# Nanobody design against a VapC family toxin

An arginine at the end of a helix, with a lysine close by, gives this binding site a positively charged edge. The target is a type II toxin-antitoxin system VapC family toxin from a Nitrososphaerota archaeon, and the binder is a nanobody.

Target sequence: MPYLLDASALLNIIISRGQKALDVVRGHFVLDLTSYEAGNTLWRLSVLQNKLTIEAVDSTLGVLTKLMEQTKEMNVRNMDLVSIMNVARNERTTFYDSAYIAAAKDRKLTLVTDDGRLSKAASKYVEVRGSAEL

Starting nanobody: QVQLVESGGRLVQTGGSLRLSCAASGDISKILHMGWFRQAPGKEREFVAAINSIFGGTYYADSVAGRFTISRDNAKNTVALQMNSLKPEDTAIYYCAATVGLGDYREPDYWGQGTQVTVSS

Backbone model:
Amino acid sequence: MPYLLDASALLNIIISRGQKALDVVRGHFVLDLTSYEAGNTLWRLSVLQNKLTIEAVDSTLGVLTKLMEQTKEMNVRNMDLVSIMNVARNERTTFYDSAYIAAAKDRKLTLVTDDGRLSKAASKYVEVRGSAEL
Amino acid sequence: QVQLVESGGRLVQTGGSLRLSCAASGDISKILHMGWFRQAPGKEREFVAAINSIFGGTYYADSVAGRFTISRDNAKNTVALQMNSLKPEDTAIYYCAATVGLGDYREPDYWGQGTQVTVSS
Repeated sequence: MPYLLDASALLNIIISRGQKALDVVRGHFVLDLTSYEAGNTLWRLSVLQNKLTIEAVDSTLGVLTKLMEQTKEMNVRNMDLVSIMNVARNERTTFYDSAYIAAAKDRKLTLVTDDGRLSKAASKYVEVRGSAEL
Repeated sequence: QVQLVESGGRLVQTGGSLRLSCAASGDISKILHMGWFRQAPGKEREFVAAINSIFGGTYYADSVAGRFTISRDNAKNTVALQMNSLKPEDTAIYYCAATVGLGDYREPDYWGQGTQVTVSS
């Protein structure tokens, strides 16, 4: 039973499980934007906030690269952009977060996220879980 | 080169509460997770709880979820385990554990000496 993972869930799984993250996420879905979100989060944590060493960032990116090869990617170009905007408008969420909601709803997938705002908005449309439940 | 020192284990009655503490010292800059395992007499050591220092994510064994709470003071490199609604089945030696670098919190790299928790009926 595949899930849709956002960047917050994906990064928490990587940090929590290391190489075993591959076994946790194999066969699940991500969006085409997920790797950009994950990269930007790592940049913010290391460069702006000094919470991660360069070594930790590089190791996390190594696992992320392997995970992207083992997950299924859904692309925004294959989605109804107006429908995504309607969700964003209704829930007062970002277009990026609304893309996750719309994708999960369209494919009837459980969304896995550790972002509290996305979790609250998405729960009106789909089943939601945190990464620790995997 | 990481040292973990537990404290707080003692005898308590069923239904009671207890707080364990663990302090990390030594080469602590690479610690990404700290947590607790326990070993009851005649049983294998089992995972109890963990917390990561980066995202603050917490993880619990099903047997303790809702009753135990893990917290971390990153400035002091300490973790605490608040244990409420204690049961005789919680009787065990509780071990503090740490994972350095990108690793699985269920397979820690360092262990403390352990602290005994005994829950009487």

Nothing here is measured in a lab: all structures and outcomes are computer predictions. Numbering runs sequentially along each chain, without an antibody numbering scheme. Each variant is compared with the baseline, the best design so far. Replacements are always in the binder, in or beside its binding loops, CDR1 to CDR3.

## L102R/Y105W

What happens when two CDR3 side chains grow? L102 packs against target I14, I15, S59 and T60. Y105 rests on target S16 and R17 and makes a backbone-to-backbone hydrogen bond with S16.

Result: The variant ranks worse, and the baseline stays. No reliable pose emerges. Arginine may suit the partly nonpolar patch poorly, or tryptophan may be too bulky.

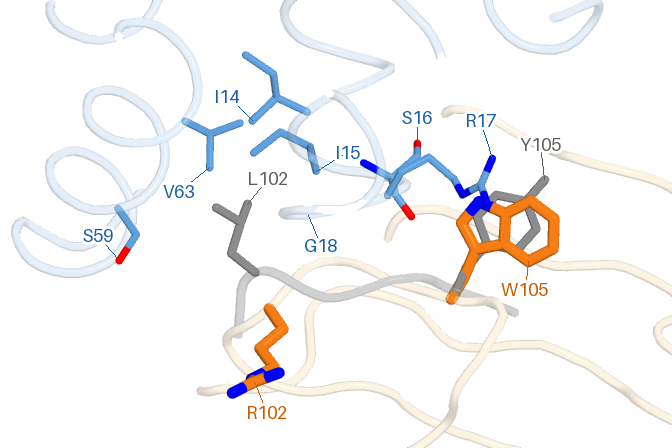
L102R/Y105W overlaid on the earlier pose near target I14, I15, S16 and R17, with old side chains gray, new ones orange and target residues blue. Here and below, any dashes link polar atoms that lie close in one sampled model; the text follows the consensus of the predictions, so the two can differ.

## H33N/F55L/G57V

How does redistributing bulk across CDR1 and CDR2 affect the fit? H33 lies against target I15 and S16, F55 touches L11, N12, I15 and L45, and G57 has no steady contact.

Result: Predicted binding is much stronger, and this becomes the baseline. N33 hydrogen-bonds to the target's I15 backbone, L55 packs on N12, and V57 reaches N12 and D114. Binder N52 also meets I15, and binder G103 gains a backbone hydrogen bond with G18. Smaller side chains at 33 and 55 may let the loops settle, but no replacement can be credited alone.

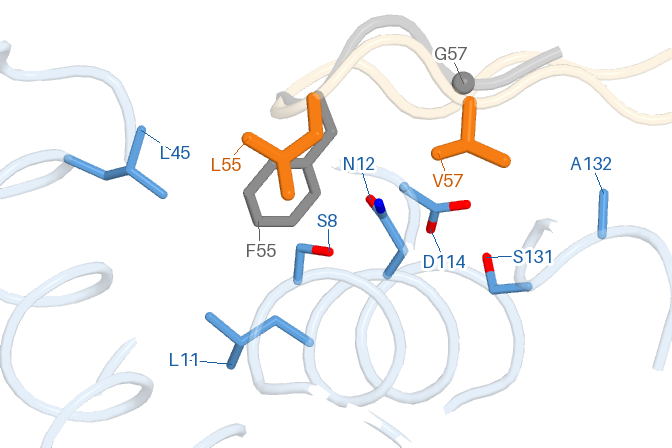
F55L and G57V near target L11, N12, L45 and D114.

## K30R/D109N

Do residues without steady target contacts matter? Both K30 in CDR1 and D109 in CDR3 are of this kind.

Result: The variant is predicted to bind better and is carried forward. R30 forms a salt bridge with target E55, while N109 makes no steady contact. Binder L55 gains target L45 and binder L102 gains G18, but N52 loses its contacts with N12 and I15, and V57 leaves D114. The bridge plausibly helps, though its share is not isolated.

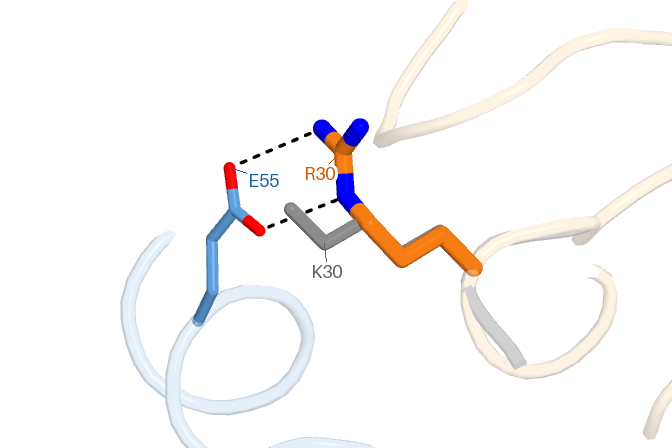
K30R beside target E55.

## N33E

Can an acid stand in for asparagine? N33 in CDR1 hydrogen-bonds to the backbone of target I15.

Result: This is expected to be a much weaker binder and is dropped. The model cannot place it confidently. Glutamate is longer, charged and normally unable to donate a hydrogen bond, which probably makes it a poor partner for this backbone.

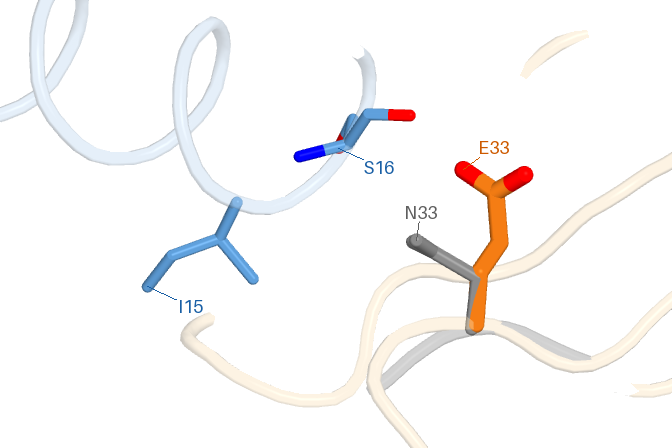
N33E overlaid on the earlier pose beside target I15 and S16.

## R30Y/V57T

What do two new hydroxyl groups bring? R30 pairs with target E55, and V57 packs against target N12.

Result: The pair ranks worse, leaving the baseline unchanged. Y30 leans on E55 without a salt bridge, and T57 hydrogen-bonds to N12. The new bond apparently does not offset the lost charge pairing or the extra polarity at 57.

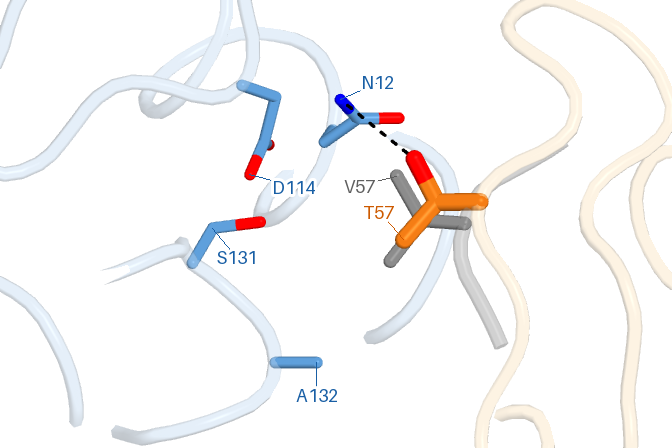
V57T near target N12, D114, S131 and A132.

## D104R

What follows from reversing a CDR3 charge? D104 packs against target R17 and K20 and forms salt bridges with both.

Result: The replacement is predicted to be very harmful and is not kept. No dependable pose is found. Arginine here would face positive neighbours, so repulsion probably replaces attraction.

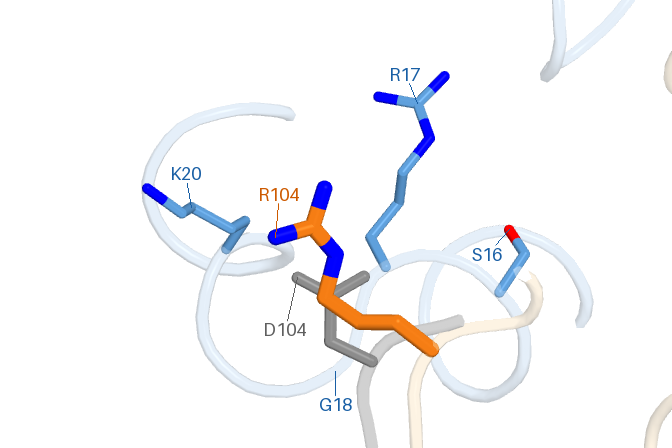
D104R near target S16, R17, G18 and K20.

## R30N/Y59S/E107Y

How does the interface respond to a change in every loop? R30 bridges to target E55, and E107 to target K20. Y59 hydrogen-bonds to target S16 and packs on S16 and A132.

Result: Predicted binding is far weaker, so the baseline stands. The pose is uncertain. Losing the charge pairs and the tyrosine's reach could each contribute.

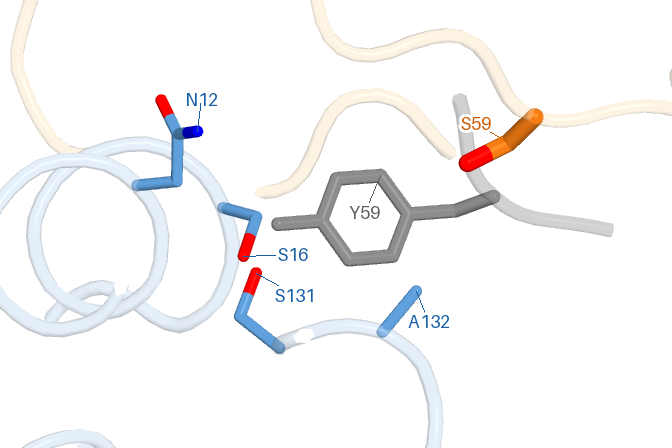
Y59S near target N12, S16, S131 and A132.

## R30K/E107K

Can lysine serve at both positions? Binder R30 and E107 form salt bridges with target E55 and K20, respectively.

Result: The variant is predicted to bind worse and is set aside. Neither lysine holds a steady contact. Positive charge alone seems insufficient to engage E55, and K107 now has the same charge as K20.

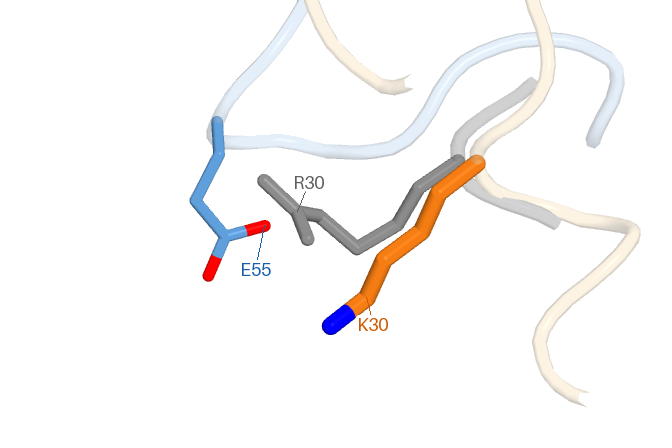
R30K beside target E55.

## L55I

Does side-chain branching matter in CDR2? L55 touches target N12 and L45.

Result: The replacement is predicted to be harmless but no improvement, so leucine stays. I55 keeps N12 and loses L45, while binder L102 gains I15. Either aliphatic shape seems to fit.

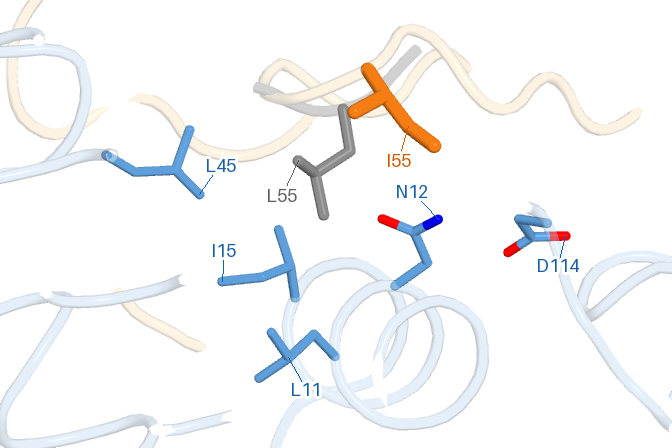
L55I near target L11, N12, I15 and L45.

## Y105P

What does proline do in CDR3? Y105 lies on target S16 and R17, with its backbone hydrogen-bonded to that of S16.

Result: This ranks far worse and is discarded. No convincing pose remains. Proline lacks a backbone NH and restricts the loop's shape, so it probably disrupts the pairing while also removing the aromatic packing.

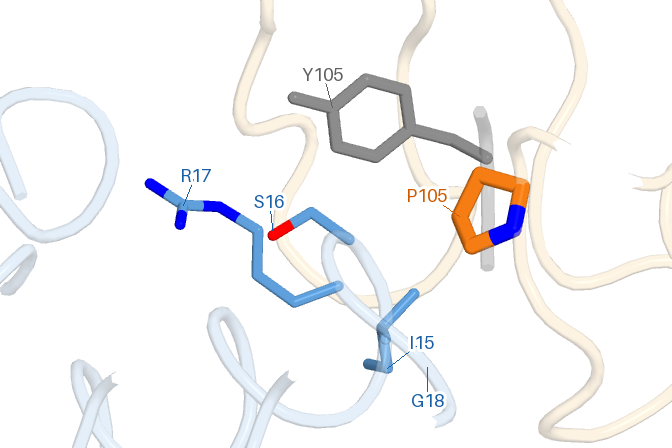
Y105P near target I15, S16, R17 and G18.

## S29L

What does a larger, nonpolar residue do in CDR1? S29 only grazes target T53.

Result: The variant is expected to be a stronger binder and becomes the baseline. L29 packs against target K51 and T53. Leucine probably covers nonpolar parts of these loop residues that serine cannot reach.

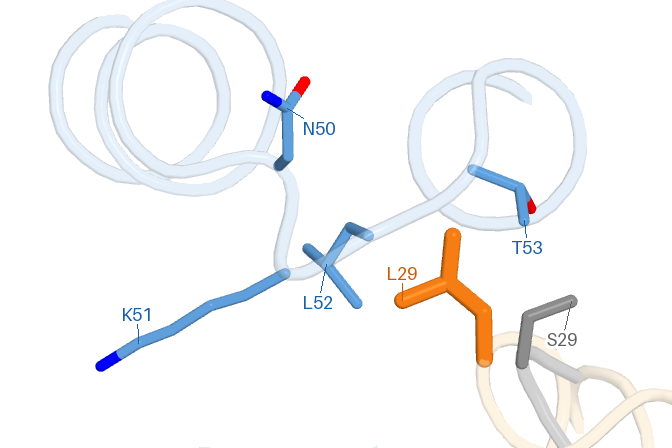
S29L near target N50, K51, L52 and T53.

## R30S/V57G/T99V

What happens when two contacting residues shrink and a third residue turns nonpolar? R30 pairs with target E55, V57 touches target N12, and T99 in CDR3 has no steady contact.

Result: The variant ranks about the same, and the baseline is retained. S30 just brushes T53, G57 hardly reaches N12, and V99 has no steady partner. Binder N52 gains a hydrogen bond to the N12 backbone, and L55 gains target L11 and I15. These gains may compensate; neither R30 nor V57 appears essential in this setting.

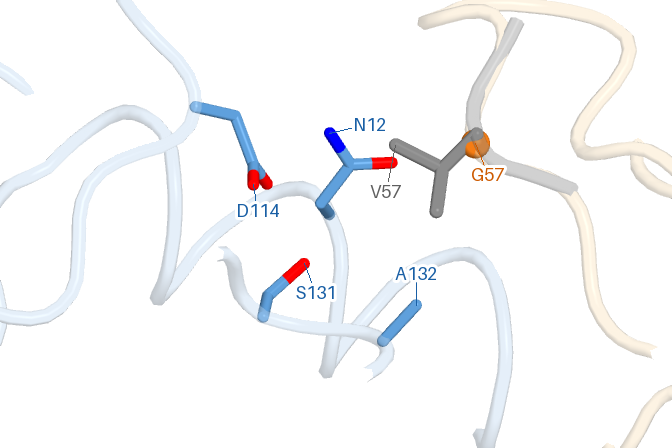
V57G near target N12, D114, S131 and A132.

## L55W/L102E/Y105T

How do a larger ring, an acid and a shorter side chain combine? L55 touches target N12, and L102 packs on target I14, G18 and S59. Y105 contacts S16 and R17, pairing with the S16 backbone.

Result: Predicted binding is much weaker, and the variant is dropped. W55 spreads over L11, N12, T41 and L45, and binder N52 meets I15. E102 leaves I14 and S59, touching G18 and Q19 and hydrogen-bonding to the Q19 backbone. T105 keeps the backbone bond but loses R17. Lost CDR3 packing may outweigh the added contacts, although tryptophan could also be at fault.

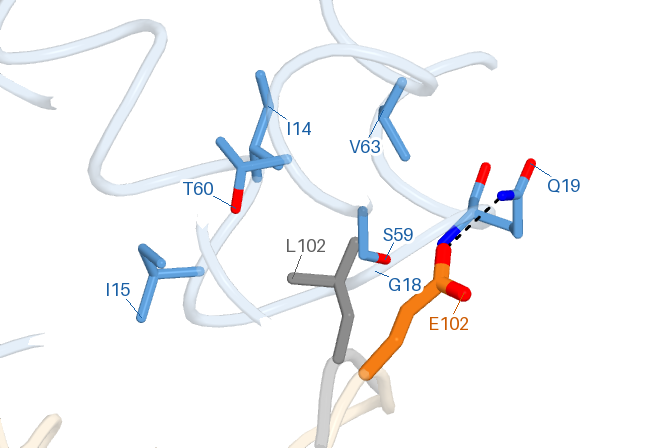
L102E near target I14, G18, Q19 and S59.

## L102F/D104V

What if CDR3 becomes more hydrophobic? L102 rests on target I14, G18 and S59, while D104 bridges to R17 and K20.

Result: The variant is predicted to bind far worse and is not adopted. Its placement is unreliable. As with D104R, the missing acid is a likely cause, though phenylalanine may also crowd its site.

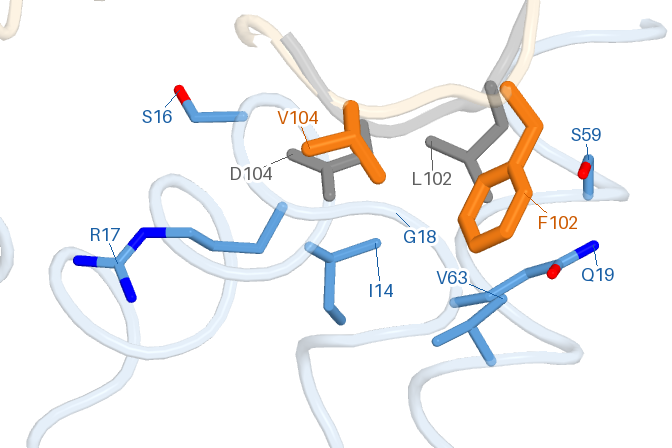
L102F/D104V near target I14, R17, G18 and S59.

## L55F/Y105P

How does the original phenylalanine at 55 combine with proline at 105? L55 touches target N12, and Y105 packs on S16 and R17 while bonding to the S16 backbone.

Result: The pair ranks far worse, and the baseline holds. Again there is no trustworthy pose. Y105P has this effect alone, so little can be concluded about F55.

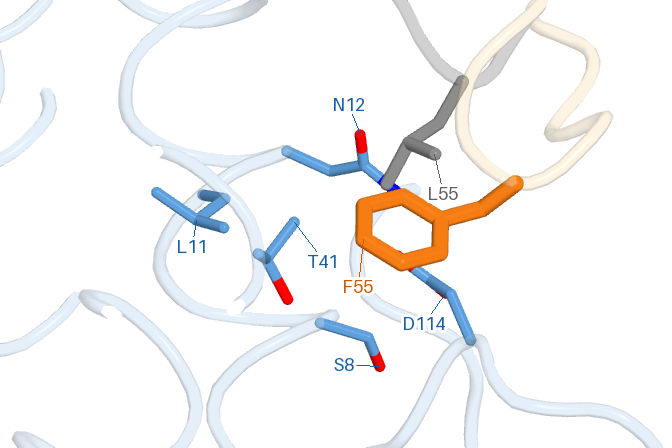
L55F near target S8, L11, N12 and T41.

## The final design

The best design carries S29L/K30R/H33N/F55L/G57V/D109N. It ranks far better than the start, with a confidently predicted interface.

Final sequence: QVQLVESGGRLVQTGGSLRLSCAASGDILRILNMGWFRQAPGKEREFVAAINSILGVTYYADSVAGRFTISRDNAKNTVALQMNSLKPEDTAIYYCAATVGLGDYREPNYWGQGTQVTVSS

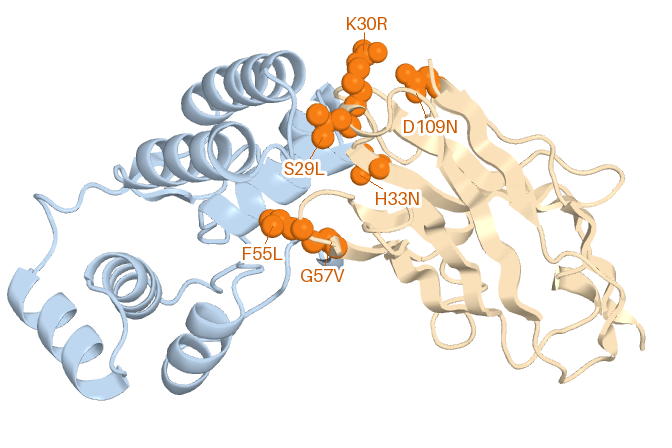
The final complex, with the target pale blue, the binder pale orange and side chains that differ from the start as orange spheres.

## What this target wants from a binder

The predictions favor a binder that grips target I14 through K20. Single replacements point most clearly to an acid at binder 104 facing R17 and K20, asparagine at 33 bonding to the I15 backbone, and no proline at 105, where tyrosine packs on S16 and R17. Combined replacements suggest keeping leucine at 102, tyrosine at 59 and glutamate at 107. G103 and N52 add hydrogen bonds, and I54 packs on target I15, L45 and L52, though these positions remain untested.

Around this core, the predictions favor leucine at 29 against target K51 and T53, and leucine or isoleucine at 55 against N12. R30 and V57 make plausible contacts but appear replaceable in some combinations. They argue against positive charge facing R17 and K20, glutamate at 33 and, less certainly, charged or bulky residues at 102.